# Substitutions in an antibody Fv against a Caenorhabditis japonica protein

The target was a death domain-containing protein from Caenorhabditis japonica, possibly represented by just one domain.

Target sequence: MGEPLNLSQITLISFMKRDILQQICDILDTDNTWETIAAYMPGIHLKDVEACKKFASFSQSPSKLLLRVWCAKGYTTNHLYQLFAKTKLIRLMRIIKPEVNEKFYYLEDKVLNLSKKSTKPKVNPPGSQSASRCKKTESKESSPAPTQSTS

Starting Fv, with the heavy (H:) and light (L:) chains each numbered sequentially: VH: EVQLVESGGGLVQPGGSLRLSCVASGLTVSNYAMSWVRQAPGKGLEWVSAIGGPPPATYYSDSVKGRFTISRDSSMNTLYLQMDSLRVEDTAVYFCARFSGYDDYDSDDGALGFDYWGQGTLVTVSS VL: QSVVTQPPSVSAAPGQKVTISCSGGSFDEPLVVVSWYQQLPGTAPKLLIYDATKRASGIPDRFSGSKSGTSATLDITGLQTGDEADYYCGTTDGLSYTTVFGGGTKLTVL

This is the structural model for those sequences.
Amino acid sequence: MGEPLNLSQITLISFMKRDILQQICDILDTDNTWETIAAYMPGIHLKDVEACKKFASFSQSPSKLLLRVWCAKGYTTNHLYQLFAKTKLIRLMRIIKPEVNEKFYYLEDKVLNLSKKSTKPKVNPPGSQSASRCKKTESKESSPAPTQSTS
Amino acid sequence: EVQLVESGGGLVQPGGSLRLSCVASGLTVSNYAMSWVRQAPGKGLEWVSAIGGPPPATYYSDSVKGRFTISRDSSMNTLYLQMDSLRVEDTAVYFCARFSGYDDYDSDDGALGFDYWGQGTLVTVSS
Amino acid sequence: QSVVTQPPSVSAAPGQKVTISCSGGSFDEPLVVVSWYQQLPGTAPKLLIYDATKRASGIPDRFSGSKSGTSATLDITGLQTGDEADYYCGTTDGLSYTTVFGGGTKLTVL
């Protein structure tokens, strides 16, 4: 028998707070950023992107449609945070952060460190300080999955 | 204790089909990203396919895309690889493996790698 | 679809140190996980190092990993004859789970 699903750790994209979703979509609709991230979204195909382009030509928000399609495929706010990390969209990571499980928060540091990769420390400070490692201990949770069709 | 056991390998002619199974115990297959990894005799590891935890999106290497289908059955706690249109270059030992990574169902960050492997099943494609 | 490159072989005497390199274009992507595997003759691979630097459970500290830029390194100190194996690095994307393994490195302890 499987372990019960703990739904308190999972937020579907469509159920995030309305003001947070609106801020995300406003940024994604700027300069066609939504189209750039669509290339990295598992389960999003060319036909989905073309539908979003059609919505944009009718002065509708293409990113709202894109996120609605992704949500319907079972993706969550945690997946959206990971997508923003993959595409190095730090501002969006910070905006969605209240909707994201804290076990993923370390990804922000990874993105920040990569954006500074060309800069090396010139001088070690006297009495070098240990950097606190940000490590979270997370409760073990059981998560049954719905049965899914193969693709 | 976690155990992954592959079966379904054998000898098949080019153009033929086989279905591999990986029965899991000590873990729930549908909670994790699961993969097939193959190793041709005397060669290195080659990733073949993966299926995500929730949601169970599927992924394929270019070498097998369109010919192989990964799936799972939650009631049997089993991962499958349906292999069609087999070619001689598909000859390999096939391993199933769990990736313990970033998925929503793994509240323990785990190893962030393939932390459990089966012992493999041999597929030989020859005429 | 990046290529991950390893030297085909390395060797050293018992008690010595070896370094196995691994390079690929995707190593500095934020979601890419770099891992190292040991494969003893006739067995399945075993995870040694995950997330480039962290040892898997039960792995002694004479195995260590590091990453810089597009390169990762596995260091093995205090070599033992039981360390003779093939060693693989691999990269896995944490969102799509697509994985690329290096070609493997055969370690000989002379």

All structures and binding effects described here were computed, not measured.

## H:P55G

H:Pro55, in CDR-H2, lay against the target loop residues Gly74 and Tyr75. Replacing it with glycine was predicted to destabilize the complex relative to the starting design. The glycine only grazed target Lys73 and Tyr75, and the binder shifted so that H:Pro56 met Lys73. Proline's ring probably supplied both contact surface and loop rigidity, which glycine lacks.

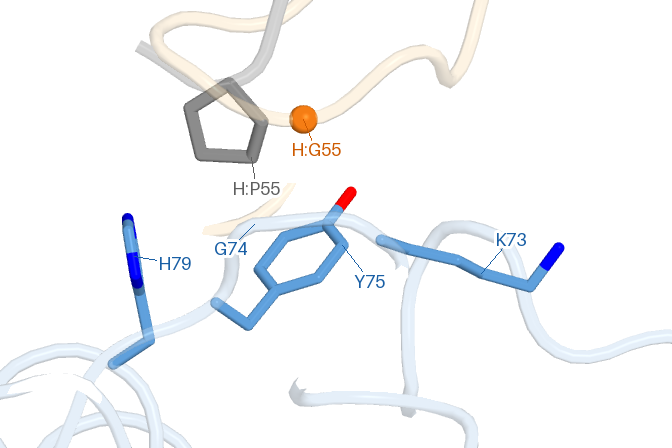
H:P55G near Lys73, Gly74, Tyr75 and His79, with the old side chain in gray, the new one in orange and target residues in blue. These views use one predicted model apiece and draw its polar contacts as dashes; the discussion ignores those that don't recur across predictions.

## H:S107F

H:Ser107, in CDR-H3, made only marginal contact with target Lys103. With phenylalanine there, predicted affinity fell sharply. The mutant had no reliable binding pose, so the cause was uncertain, although a rigid aromatic ring may have been hard to accommodate.

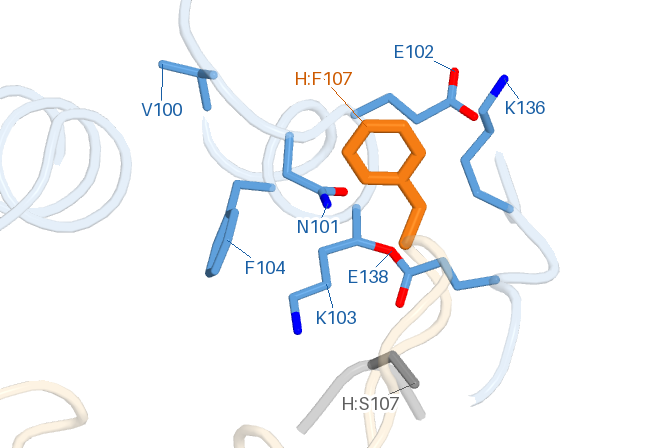
H:S107F overlaid on the earlier pose, near target Asn101, Lys103 and Phe104.

## H:N31D

H:Asn31, in CDR-H1, brushed target Ala145. Aspartate, similar in shape but negatively charged, was expected to hurt binding badly. No convincing complex emerged, and the faint original contact did not explain so large an effect.

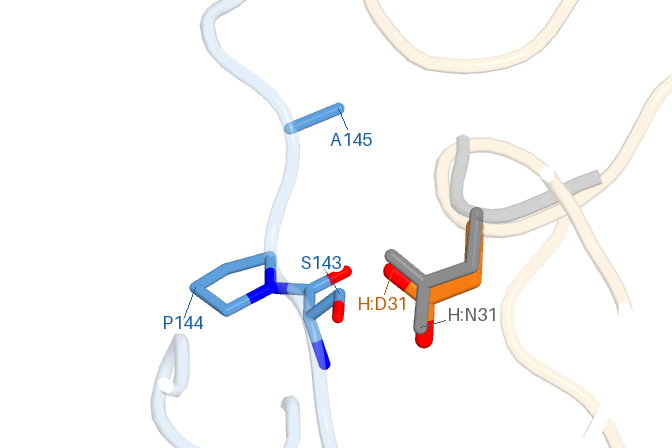
H:N31D placed on the earlier pose, beside target Ser143, Pro144 and Ala145.

## H:D104E

H:Asp104, in CDR-H3, hydrogen-bonded to target Thr76, Asn78 and His79 and rested against Asn78. Lengthening it to glutamate was predicted to be highly damaging, and the binding mode became uncertain. Since the charge was unchanged, this polar site probably required aspartate's shorter reach.

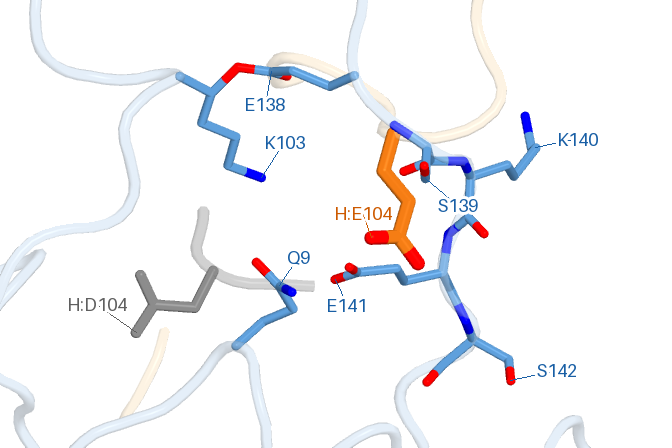
H:D104E overlaid on the earlier pose, with target Gln9, Lys103 and Glu138 to Ser142.

## L:L95D

L:Leu95, in CDR-L3, nestled against target Pro42 and Leu83. The predicted effect of aspartate was strongly negative. No dependable pose was found, plausibly because a short, charged side chain could not replace leucine's fit against this nonpolar patch.

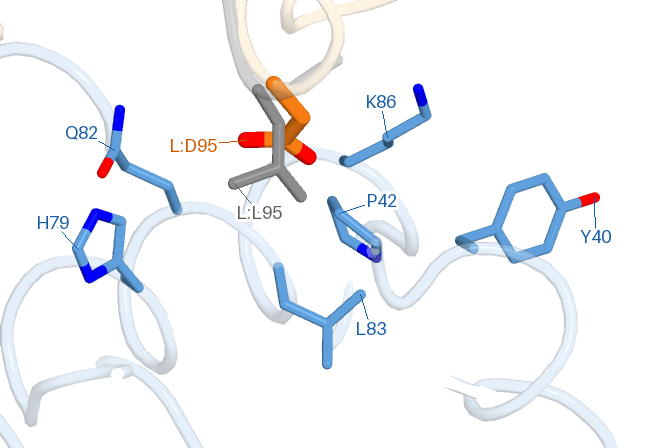
L:L95D placed on the earlier pose, among target Tyr40, Pro42, Leu83 and Lys86.

## H:T58E

H:Thr58, in CDR-H2, had no persistent contact with the target. Glutamate was predicted to be tolerated, leaving affinity about the same. It too found no lasting partner, although the binder moved and H:Asp103 lost its backbone hydrogen bond to target Lys103. The starting Fv remained the best design so far.

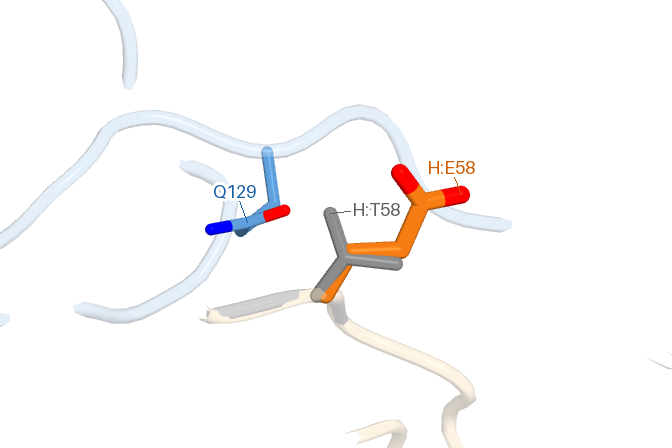
H:T58E near target Gln129, with the old binder overlaid on the new pose.

## L:S96W

L:Ser96, in CDR-L3, just reached target Lys86. When it became tryptophan, predicted affinity rose. In an adjusted pose, the new side chain lay against target Tyr40, Lys86 and Pro125, and the residue hydrogen-bonded to the Tyr40 backbone. An indole offers a broad face and an NH donor, which probably suited a surface that serine had left unused. This mutant became the best design so far.

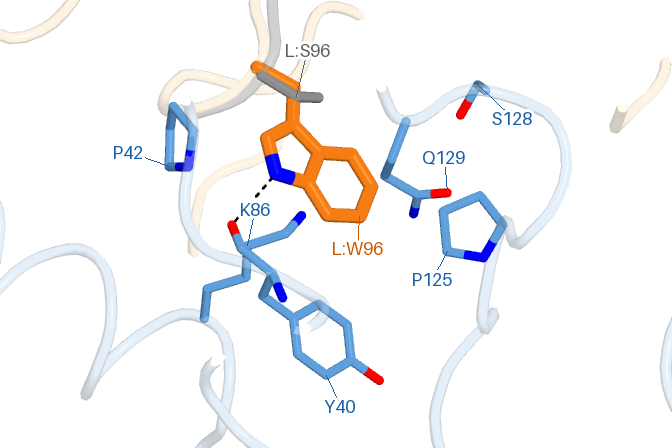
L:S96W near target Tyr40, Pro42, Lys86 and Pro125, with the old binder overlaid on the new pose.

## L:P30L

In the design carrying L:S96W, L:Pro30 of CDR-L1 sat against Val111 and Leu114 on a target helix. Leucine was predicted to destabilize the complex severely, and no pose could be trusted. Both residues are nonpolar, so proline's compact shape or its restraint of the backbone was probably what mattered.

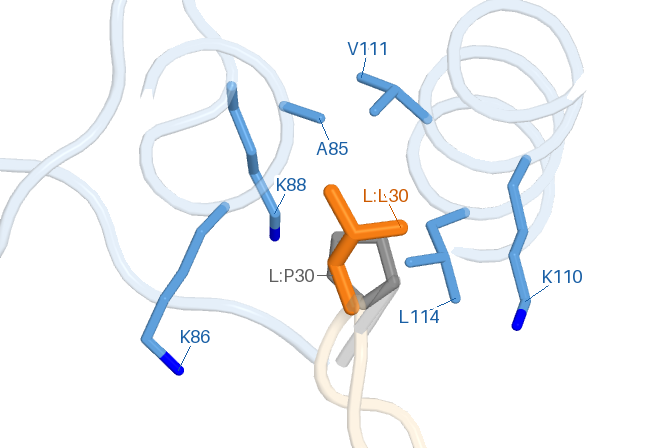
L:P30L near target Ala85, Lys110, Val111 and Leu114.

## L:L95V

L:Leu95 now contacted target Lys86 as well as Pro42 and Leu83. Shortening it to valine lowered predicted affinity steeply and left the pose unresolved. Taken with the aspartate mutant, this suggested that the patch needed leucine's length and shape, and that nonpolar character alone was insufficient.

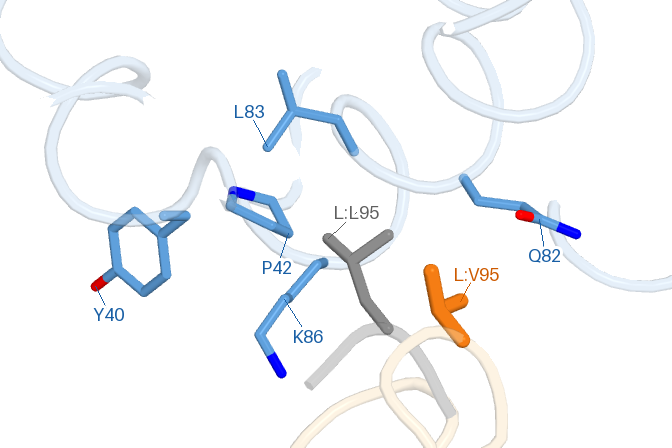
L:L95V among target Pro42, Gln82, Leu83 and Lys86.

## H:P54G

H:Pro54, in CDR-H2, scarcely reached target His79. Glycine here was predicted to be very damaging. The mutant found no well-defined position on the target. With so little direct contact to lose, added flexibility in the loop was the likelier cause.

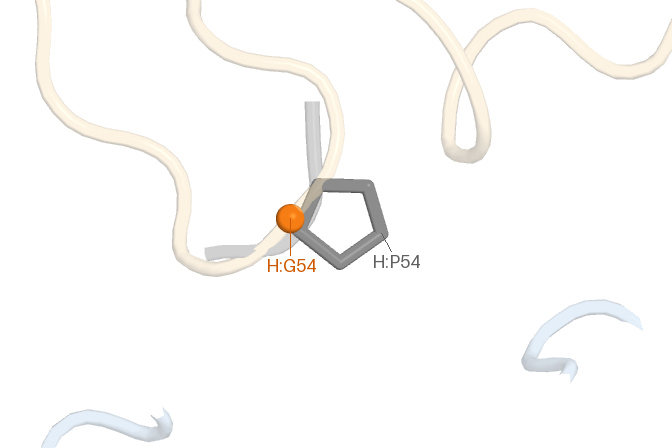
H:P54G overlaid on the earlier pose, with no target residue close enough to draw.

## L:W96R

L:Trp96 covered target Tyr40, Lys86 and Pro125 and hydrogen-bonded to the Tyr40 backbone. Arginine was expected to hurt binding greatly. The binder shifted, and the arginine instead touched target Pro42 and bonded to the Met41 backbone. Serine and arginine can both donate hydrogen bonds, so tryptophan's advantage probably came from its aromatic surface. A positive charge near Lys86 may also have been unfavorable.

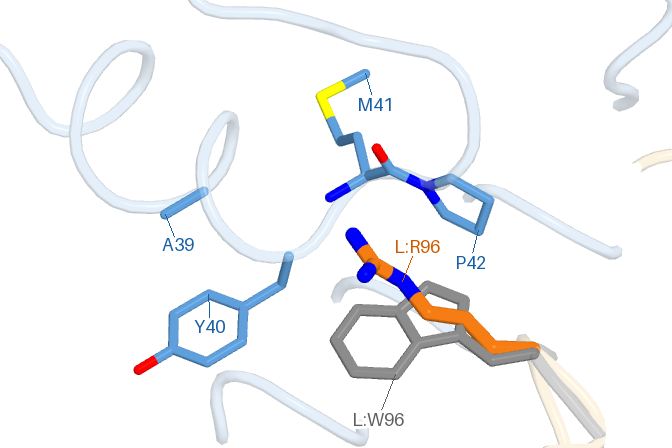
L:W96R beside target Ala39 to Pro42, with the old binder overlaid on the new pose.

## L:E29L

L:Glu29, in CDR-L1, lay at the edge of contact with target Lys86, Lys88 and Leu114. Its substitution by leucine had a large negative predicted effect. Leucine only skimmed Leu114. As the pose changed, L:Pro30 gained contact with target Ala85 and L:Trp96 with Pro42, while H:Tyr102 lost Phe104. The glutamate may have been attracting the nearby lysines even without close pairing.

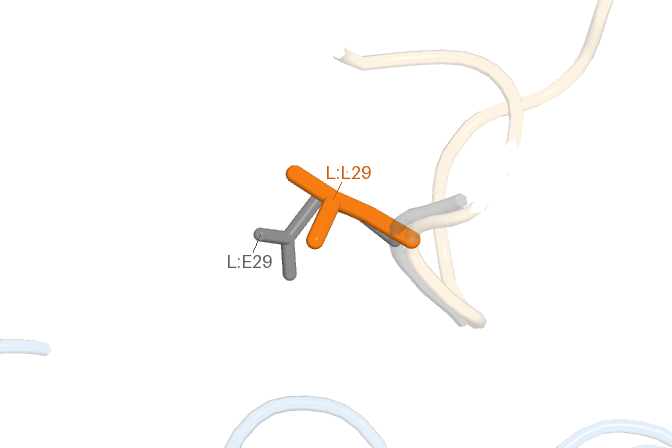
L:E29L with the old binder overlaid on the new pose and no target residue within drawing range.

## H:S107L

In the best design so far, H:Ser107 had no stable target contact. Leucine was predicted to be advantageous. The binder repositioned, bringing the leucine into light contact with target Gln9, Asn101 and Lys103, which hardly explained the gain. Leucine may have fitted where the larger phenylalanine could not, though that mutant had also lacked L:S96W. H:S107L was carried forward alongside L:S96W.

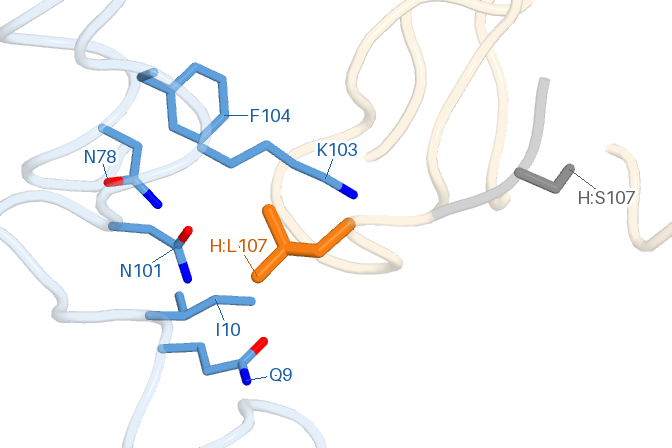
H:S107L near target Gln9, Asn101 and Lys103, with the old binder overlaid on the new pose.

## L:D28Y

L:Asp28, in CDR-L1, had formed a salt bridge with target Lys117 in the starting design but now merely grazed Leu114. Predicted affinity fell when tyrosine replaced it. The tyrosine made fuller contact with Leu114 in a shifted pose, yet this perhaps did not compensate for removing a negative charge near a lysine-rich surface.

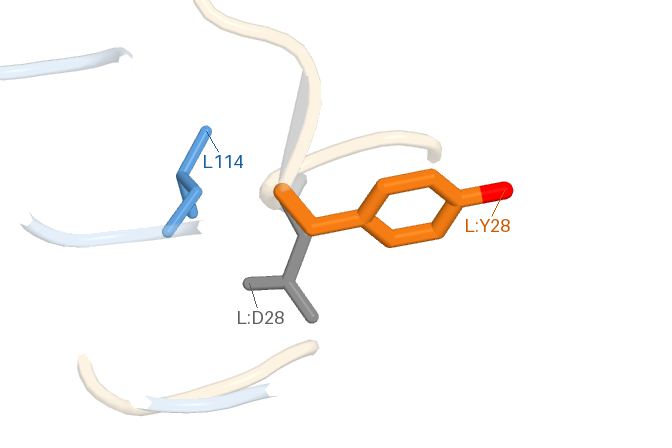
L:D28Y beside target Leu114, with the old binder overlaid on the new pose.

## H:D104Q

At this stage H:Asp104 hydrogen-bonded to target Thr76 and lay against Asn78 and His79. Glutamine was expected to hurt binding. The Fv adopted a different pose, in which the glutamine had left that site and only brushed target Glu3. Glutamine and glutamate are both a methylene longer than aspartate, again suggesting a need for a short side chain.

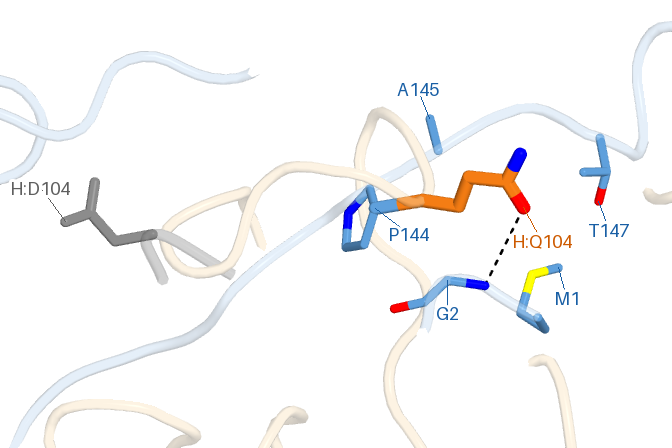
H:D104Q near target Met1, Gly2, Pro144 and Ala145, with the old binder overlaid on the new pose.

## L:G94T

L:Gly94, in CDR-L3, was in slight contact with target Gln82. Threonine was predicted to stabilize the complex, and the substitution was kept. Its own contact with Gln82 remained slight, but the pose shifted: L:Glu29 formed a salt bridge with target Lys88, and L:Trp96 settled against Pro42. The benefit was probably indirect, perhaps from a stiffer loop.

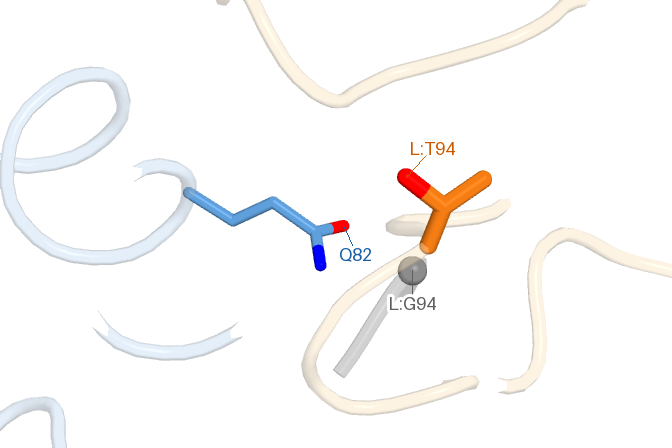
L:G94T next to target Gln82.

## The final design

The best design overall was H:S107L/L:G94T/L:S96W. Its predicted affinity was far above that of the starting Fv, and its interface was modelled with confidence.

Final sequence: VH: EVQLVESGGGLVQPGGSLRLSCVASGLTVSNYAMSWVRQAPGKGLEWVSAIGGPPPATYYSDSVKGRFTISRDSSMNTLYLQMDSLRVEDTAVYFCARFSGYDDYDLDDGALGFDYWGQGTLVTVSS VL: QSVVTQPPSVSAAPGQKVTISCSGGSFDEPLVVVSWYQQLPGTAPKLLIYDATKRASGIPDRFSGSKSGTSATLDITGLQTGDEADYYCGTTDTLWYTTVFGGGTKLTVL

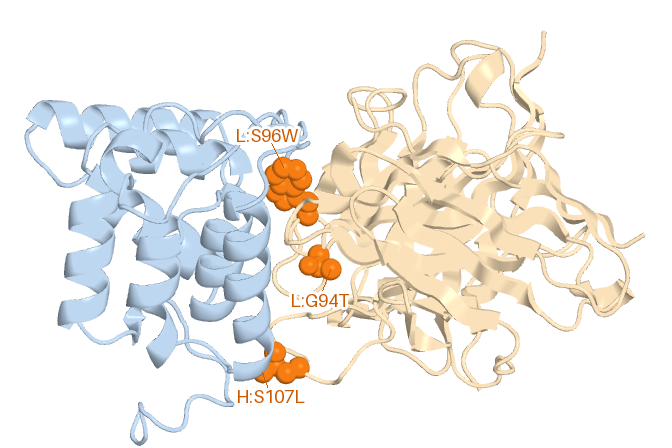
The final complex, with the target in pale blue, the binder in pale orange and the substituted side chains as orange spheres.

## What the predictions favored at this target

The predictions favored closely fitted nonpolar side chains in CDR-L3: leucine at L:95 against target Pro42 and Leu83, and tryptophan at L:96 over Tyr40, Pro42 and Lys86. In CDR-H3 they favored the short aspartate at H:104, among target Thr76, Asn78 and His79. Prolines were preferred at L:30, against the Val111 and Leu114 helix, and at H:54 and H:55, where the latter met the target's Lys73 to Tyr75 segment. Acidic residues at L:28 and L:29 suited the lysine-rich surroundings, while leucine at H:107 and threonine at L:94 were expected to help despite little direct contact.

H:Tyr102 on target Lys103 and Phe104, H:Tyr105 on Ile10 and Thr76, L:Leu31 on Gln82, Lys86 and Leu107, and the salt bridge from L:Asp93 to Lys86 also supported the modelled interface, but were never varied.

The predictions argued against replacing the contact-loop prolines, lengthening H:Asp104, shortening L:Leu95, placing charges at L:95 or L:96, and removing the CDR-L1 acids. They also disfavored phenylalanine at H:107 and aspartate at H:31, showing that a residue with little target contact was not necessarily free to change.